# A nanobody against a Bacteroidota CoA-binding domain

The surface this nanobody covers, on a CoA-binding domain-containing protein from Bacteroidota, has two parts. One is a set of loops offering backbone hydrogen bonds, and the other is a helical patch of nonpolar side chains bordered by charges. All structures and binding effects described here are computed rather than measured.

Target sequence: MGKTLIIGASSDTGRYSYLAAQELLAYGHEIELIGRKPDVIFGKKIETQKKDFEDIDTVTLYISDKFQPEYYKYVVSLNPRRVIFNPGTENPEFEELLIQNDIHVEEACTLVMLKTGQY

Starting nanobody: EVQLLESGGGEVQPGGSLRLSCAASGFTVSTYYMSWYRQAPGKQREWVSTIFIDGVTLYAESVKGRFTISRDNAKNTLYLQMSSLRAEDTAVYYCAAVSARDFGSGEPKYWGQGTLVTVKP

Predicted structure:
Amino acid sequence: MGKTLIIGASSDTGRYSYLAAQELLAYGHEIELIGRKPDVIFGKKIETQKKDFEDIDTVTLYISDKFQPEYYKYVVSLNPRRVIFNPGTENPEFEELLIQNDIHVEEACTLVMLKTGQY
Amino acid sequence: EVQLLESGGGEVQPGGSLRLSCAASGFTVSTYYMSWYRQAPGKQREWVSTIFIDGVTLYAESVKGRFTISRDNAKNTLYLQMSSLRAEDTAVYYCAAVSARDFGSGEPKYWGQGTLVTVKP
Repeated sequence: MGKTLIIGASSDTGRYSYLAAQELLAYGHEIELIGRKPDVIFGKKIETQKKDFEDIDTVTLYISDKFQPEYYKYVVSLNPRRVIFNPGTENPEFEELLIQNDIHVEEACTLVMLKTGQY
Repeated sequence: EVQLLESGGGEVQPGGSLRLSCAASGFTVSTYYMSWYRQAPGKQREWVSTIFIDGVTLYAESVKGRFTISRDNAKNTLYLQMSSLRAEDTAVYYCAAVSARDFGSGEPKYWGQGTLVTVKP
């Protein structure tokens, strides 16, 4: 079972990506974190560069569509099974690119999927 | 104009109960992700509970089993029923909202002014 990469991770406890990191760990999932500001949360480093992580099963997006283009090639290169577009992050251009590369696209809330057993 | 107006705070003894209300205007509560946050003196604001657009609820571990988030769509109002209150629950409680469009950008966009809950020993 591979890891979940959060793009848009933050150490700000008011942010939904912080809550997603917390809940993913609480449900027993391994995580990797990419965000704008370096920090350590839950014992995991928030990487500010596009690190070449191994064994990424799922990428969950917590950045708006306008900040996603720089991640197109990177996410495809990670070859995850799926990419989750949380509410407000939907991006038809990125979704089409992912589908063309045989990566499953889900428009869903990660937190709801965890709570309902659909993750 | 979006507005969130909290009420229901006050002083209460340990083990007591309070019900907080958040009257919303400028949007429909059922189309937004609605949350309660709290901030104790000198501390960072912390998440308490969220009711999701589909009705799913999630709670911080420190309040599970004691607090219940709910909404009344007809009154366009969010609630937090608090019971078994402890001194550590003393804080200003904030109602917060974010649309589905803005949810993934990472934080609630709209905040109320807060209502003070004091649990006295």

Numbering is sequential along each chain, not by an antibody scheme. Every change is to the binder, and each candidate is built on and compared with the incumbent, the best design so far.

## CDR3 along the target's loops

Is Glu107Tyr deleterious to binding of the target?

Result: No, it is predicted to be neutral, and the incumbent stays. Binder Glu107 rests against target Arg15, close to the like charge of target Asp12. Tyrosine keeps the contact and removes the charge, while binder Pro108 shifts from target Tyr16 to Gly14. Any relief from repulsion seems small or offset.

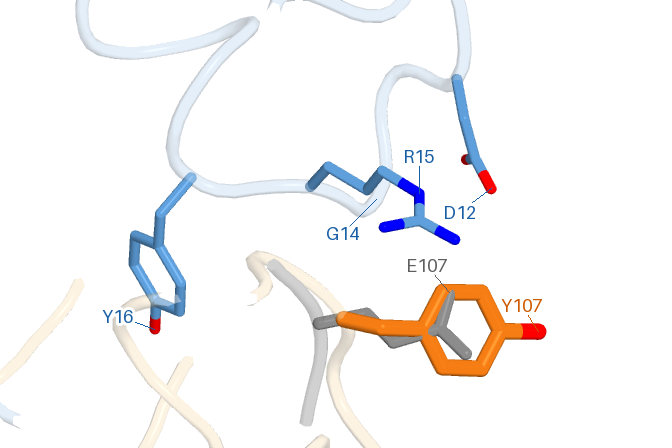
Glu107Tyr, with the old side chain gray, the new one orange, and target Asp12, Gly14, Arg15 and Tyr16 blue. The close-ups each come from a single predicted structure, whose polar contacts are dashed; a bond that most other predictions lack is treated as absent in the text.

Does Gly104Lys compromise recognition of the target?

Result: Yes, predicted recognition is severely compromised, so glycine stays. Binder Gly104 makes a backbone-to-backbone hydrogen bond with target Pro87. With lysine, the nanobody cannot be placed reliably, perhaps because a long, charged side chain does not fit among these loops.

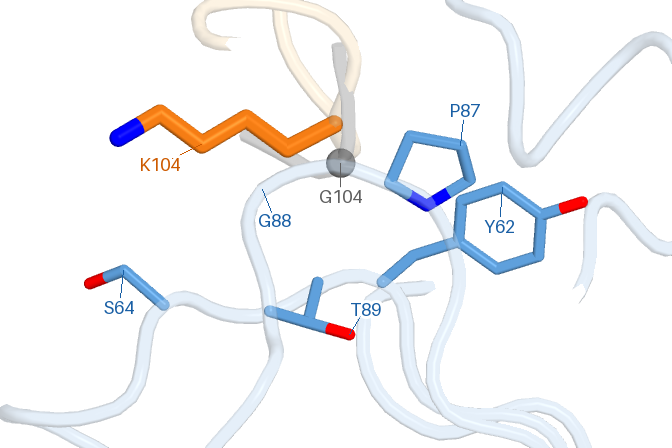
Gly104Lys with target Tyr62, Ser64, Pro87, Gly88 and Thr89.

## CDR2 and CDR1 facing the helices

Does Leu58Met leave the nanobody binding better or worse than the incumbent?

Result: Better, as modelled, and Met58 is carried forward. Both side chains lie against target Glu23, Leu111 and Lys115, so the contacts alone do not explain the gain. Flexible, unbranched methionine may settle more comfortably at this CDR2 position.

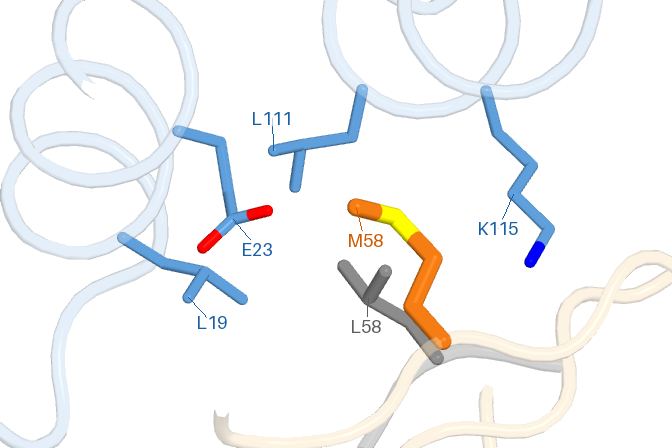
Leu58Met with target Leu19, Glu23, Leu111 and Lys115.

If Ser35Gln were made, would you call the candidate a stronger or weaker binder?

Result: Much weaker, by prediction, so serine stays. In CDR1, Ser35 only grazes target Tyr16, whereas glutamine presses against it and forms a hydrogen bond. More contact is not always helpful: the longer side chain may crowd a ring that CDR3 already covers.

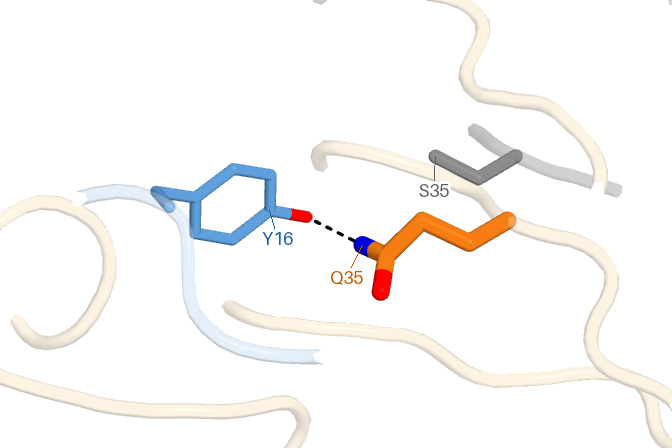
Ser35Gln with target Tyr16.

## The CDRs around target Arg15, Tyr16 and Pro87

Could you tell me whether Phe103Gly with Ser105Asp improves affinity for the target?

Result: No, predicted affinity drops sharply, and neither change is kept. In the incumbent's CDR3, Phe103 nestles against target Tyr16, Pro87 and Cys109, while Ser105 meets target Ile63 and Ser64. The candidate has no dependable binding arrangement. Losing the aromatic ring, adding a charge, or both could be responsible.

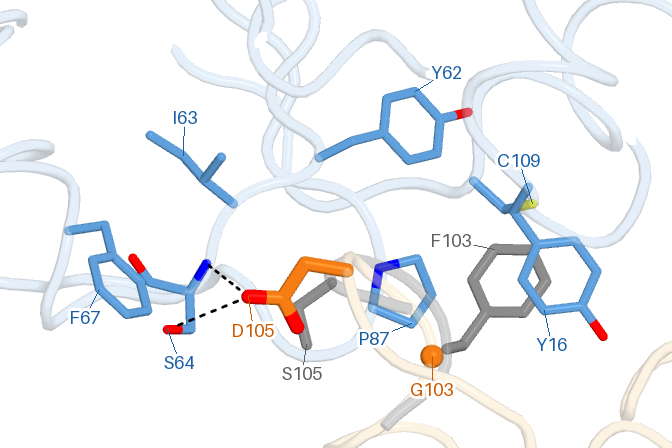
Phe103Gly and Ser105Asp with target Tyr16, Ile63, Ser64, Pro87 and Cys109.

Is Gly106Val with Glu107Gly deleterious to binding?

Result: No, the pair is predicted to be advantageous, and both join the incumbent. The backbone hydrogen bond of binder residue 106 moves from target Tyr16 to Arg15. Gly107 sheds the charge near target Asp12 and only brushes Arg15. Meanwhile binder Thr50 gains packing and a hydrogen bond with target Tyr16. CDR3 may be reseating itself, but neither change can be credited alone.

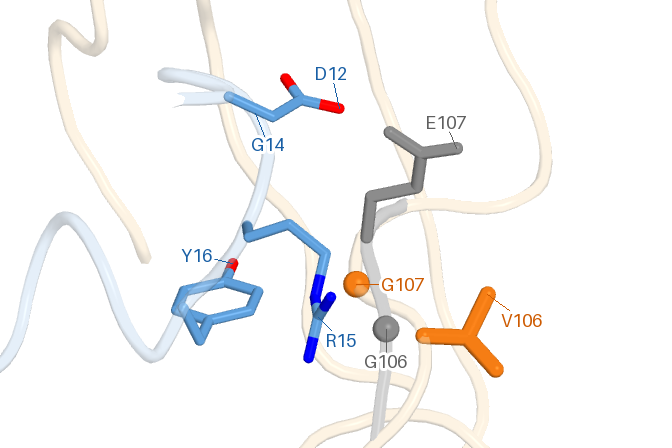
Gly106Val and Glu107Gly with target Asp12, Gly14, Arg15 and Tyr16.

Does Asp54Tyr with Pro108Tyr compromise recognition?

Result: Yes, computed recognition suffers greatly, and the incumbent stands. Asp54 in CDR2 hardly reaches target Val112, while Pro108 in CDR3 sits against target Tyr16. The two tyrosines leave no convincing bound structure. Replacing a rigid proline may disturb the loop, though the two effects cannot be separated.

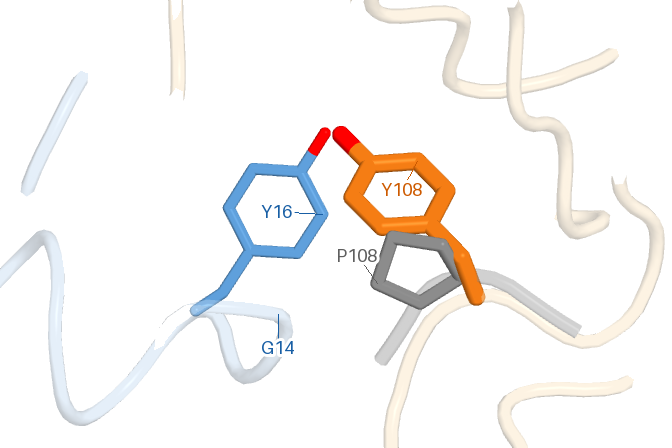
Pro108Tyr, overlaid on the incumbent's pose, with target Gly14 and Tyr16.

Does Val106Leu leave binding better or worse than the incumbent's?

Result: Worse, as predicted, so valine stays. Leucine loses the backbone hydrogen bond to target Arg15 and only skims Arg15 and Tyr16. Binder Thr50 also loses its hold on target Tyr16, suggesting that leucine's shape unsettles the neighbouring interface.

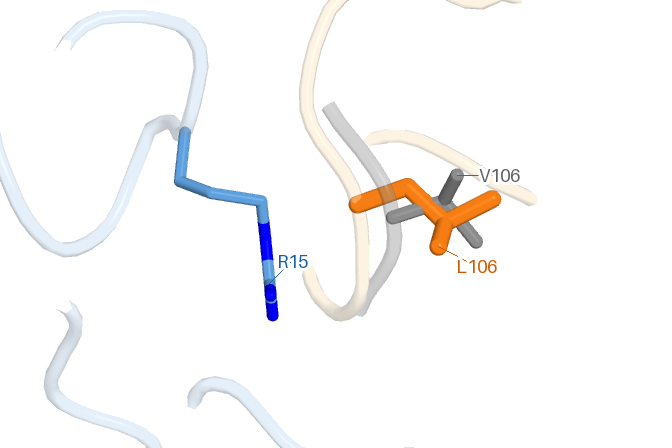
Val106Leu with target Arg15.

Would Gly104Ala make a stronger or weaker binder?

Result: Stronger, by prediction, and Ala104 is carried forward. Glycine's backbone hydrogen bond with target Pro87 gives way to packing against target Tyr62, while binder Ser105 loses contact with target Ser64. A methyl group plausibly fills a small space that cannot accommodate lysine.

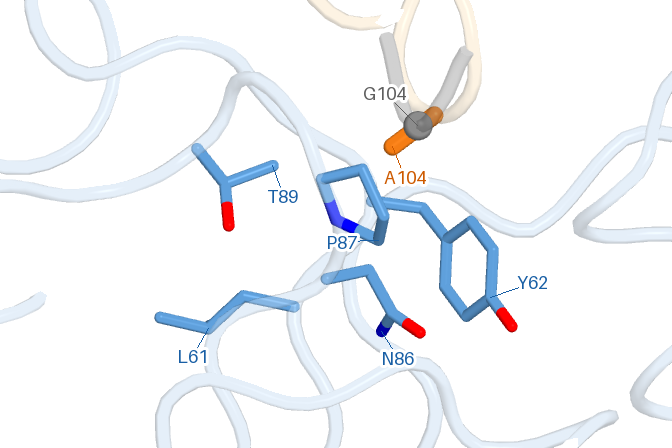
Gly104Ala with target Leu61, Tyr62, Asn86, Pro87 and Thr89.

Would you tell me whether Phe103Trp with Ala104Val improves affinity?

Result: No, modelled affinity falls steeply, and both are discarded. Binder Phe103 fits against target Tyr16, Pro87 and Cys109, and Ala104 against target Tyr62. Enlarging both leaves the nanobody's placement uncertain. Either change, or the two together, may overfill the site.

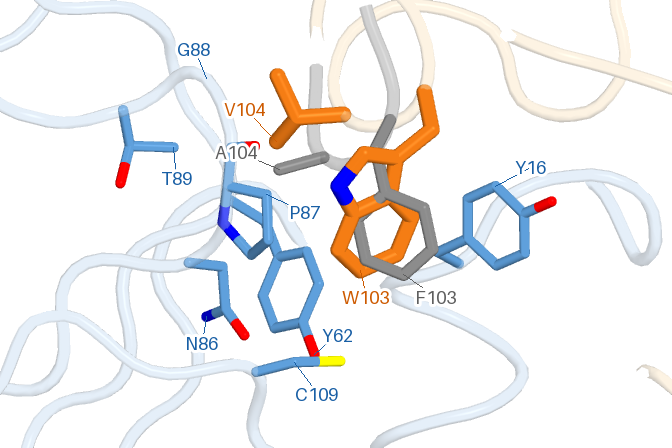
Phe103Trp and Ala104Val with target Tyr16, Tyr62, Pro87 and Cys109.

Is Phe52Tyr with Ala104Leu deleterious to binding?

Result: Yes, it is predicted to be highly deleterious, and neither is kept. Phe52 in CDR2 covers target Cys109, Leu111 and Val112, and binder Ala104 meets target Tyr62. No reliable complex emerges for the candidate. A hydroxyl may suit the nonpolar patch poorly, or leucine may be too bulky at 104.

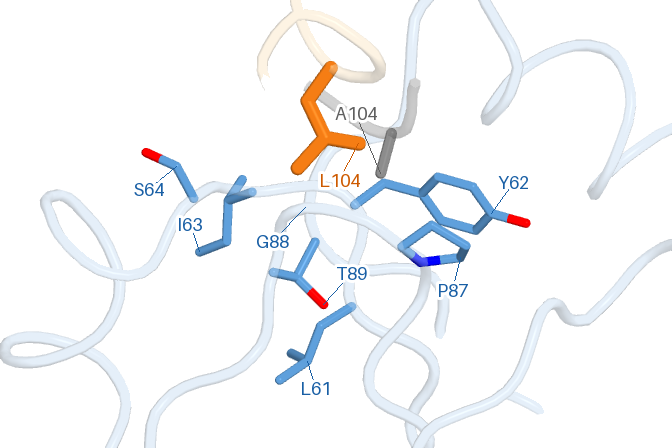
Ala104Leu with target Tyr62, Ile63, Ser64 and Pro87.

Does Val106Lys compromise recognition?

Result: No, predicted recognition is essentially unaffected, and valine stays. Like leucine, lysine loses the backbone hydrogen bond to target Arg15. Here, however, binder Ala104 picks one up, Ser105 regains target Ser64, and Thr50 keeps target Tyr16. These differences may explain why lysine is tolerated.

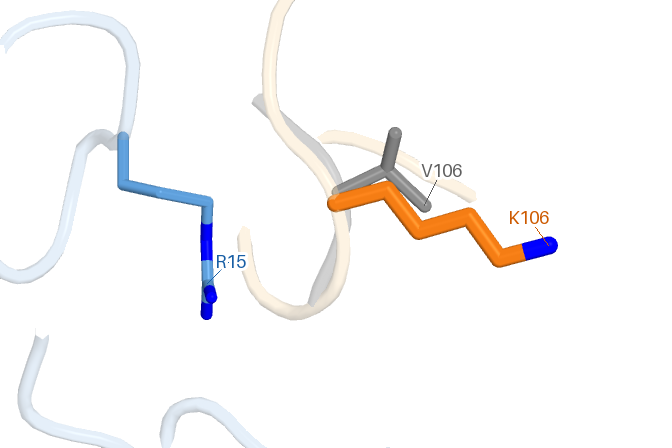
Val106Lys with target Arg15.

Does Tyr33Phe with Ala104Gly leave binding better or worse?

Result: Far worse, as computed, so the incumbent stands. In CDR1, Phe33 lies against target Pro87 as tyrosine does. Binder Gly104 gives up target Tyr62 for its former hydrogen bond with Pro87, and Ser105 regains target Ser64. Undoing the favorable alanine probably explains some of the loss; the missing hydroxyl is not tested alone.

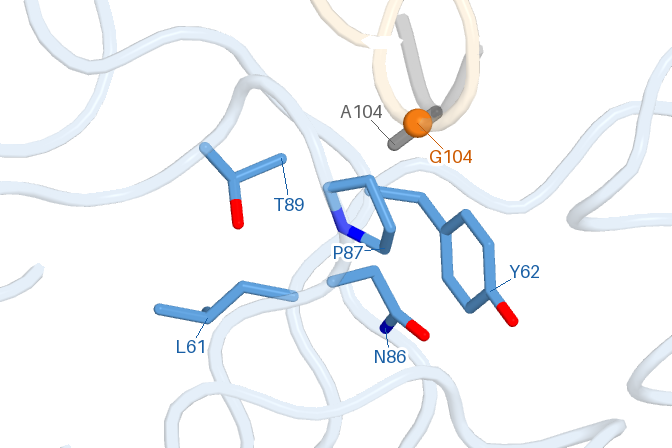
Ala104Gly with target Leu61, Tyr62, Asn86, Pro87 and Thr89.

## CDR2 at the charged border

If Met58Lys were made, would the binder be stronger or weaker?

Result: Weaker, by prediction, so methionine stays. Lysine keeps the contacts with target Glu23, Leu111 and Lys115 and adds a salt bridge to Glu23, while binder Thr57 gains a backbone hydrogen bond to Lys115. These gains may not repay the cost of drawing a charge out of water beside target Leu111 and the positive Lys115.

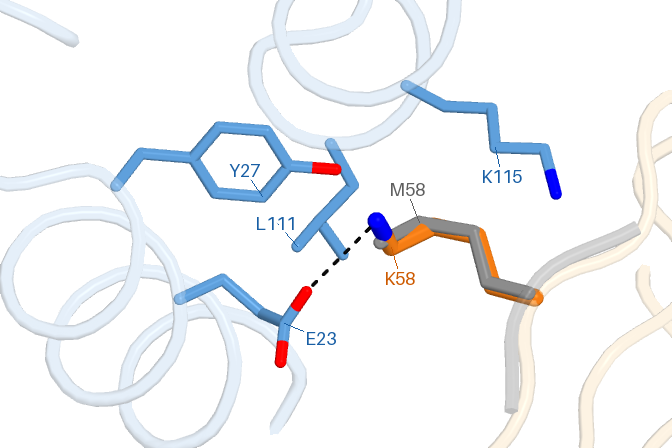
Met58Lys with target Glu23, Tyr27, Leu111 and Lys115.

## The CDR3 backbone

May I ask whether Ser105Gly with Val106Gly improves affinity?

Result: No, expected affinity drops greatly, and both are rejected. Binder residue 105 keeps its backbone hydrogen bond to target Arg15 but loses Ile63, and 106 loses its own bond to Arg15. Binder Tyr37 and Thr50 lose packing against target Gly14 and Tyr16, respectively. New hydrogen bonds, from binder Ser35 to target Tyr16 and Ala104 to target Pro87, do not compensate. Three consecutive glycines may leave CDR3 too flexible.

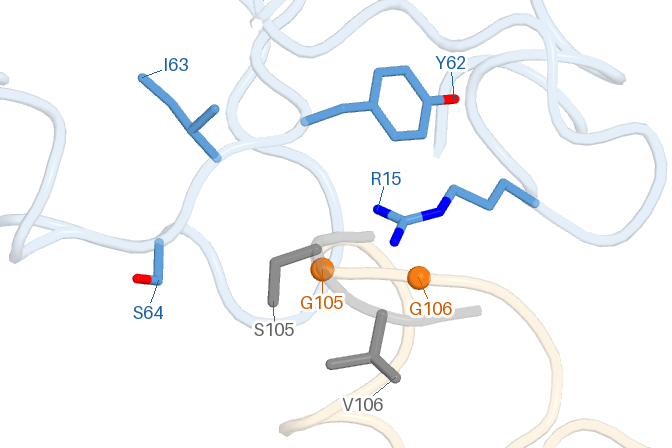
Ser105Gly and Val106Gly with target Arg15, Tyr62, Ile63 and Ser64.

Is Ala100Glu deleterious to binding?

Result: No, it is modelled as neutral, and alanine stays. Glutamate gives up alanine's backbone hydrogen bond with target Gly88 and scarcely meets that loop. Binder Ser105 regains target Ser64, which may offset the loss.

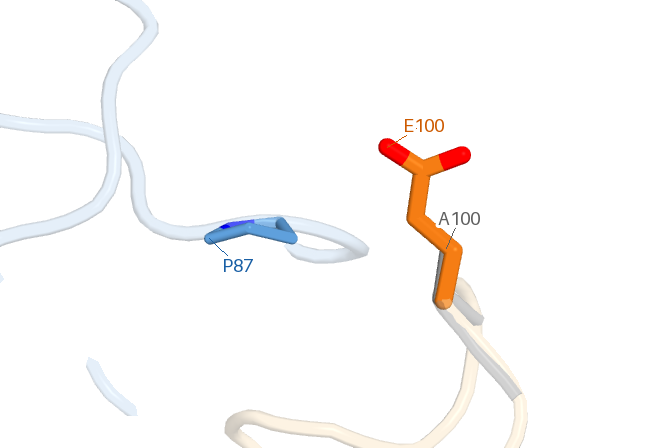
Ala100Glu with target Pro87.

## The whole interface

The best design carries Leu58Met, Gly104Ala, Gly106Val and Glu107Gly, and is predicted to bind far better than the starting nanobody.

Final sequence: EVQLLESGGGEVQPGGSLRLSCAASGFTVSTYYMSWYRQAPGKQREWVSTIFIDGVTMYAESVKGRFTISRDNAKNTLYLQMSSLRAEDTAVYYCAAVSARDFASVGPKYWGQGTLVTVKP

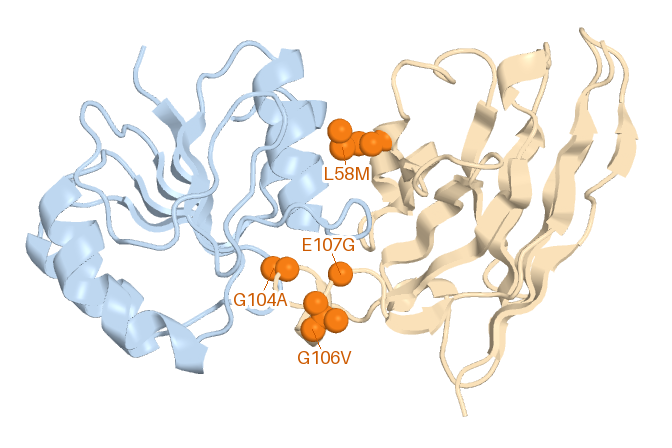
The final complex, target pale blue and binder pale orange, with side chains that differ from the start as orange spheres.

What does this target want from a binder?

The predictions favor a close, largely nonpolar fit. Binder Phe103 and Pro108 lie against target Tyr16, with Thr50 adding a hydrogen bond. Binder Tyr33 covers target Pro87, and Phe52 the patch around target Leu111. In the framework, Tyr37, Arg45 and Trp47 hold target Gly14, Thr13 and Leu19. None of these positions is varied alone, so their roles are inferred mainly from the modelled structure.

The clearest predicted preferences are for a flexible, uncharged methionine at binder position 58 and a small alanine at 104. Valine at 106 paired with glycine at 107 is also favored, and 106 tolerates lysine better than leucine. The predictions argue against bulk at 104, glutamine at 35, lysine at 58 and a run of glycines from 105 to 107, even where such changes bring an extra hydrogen bond or salt bridge.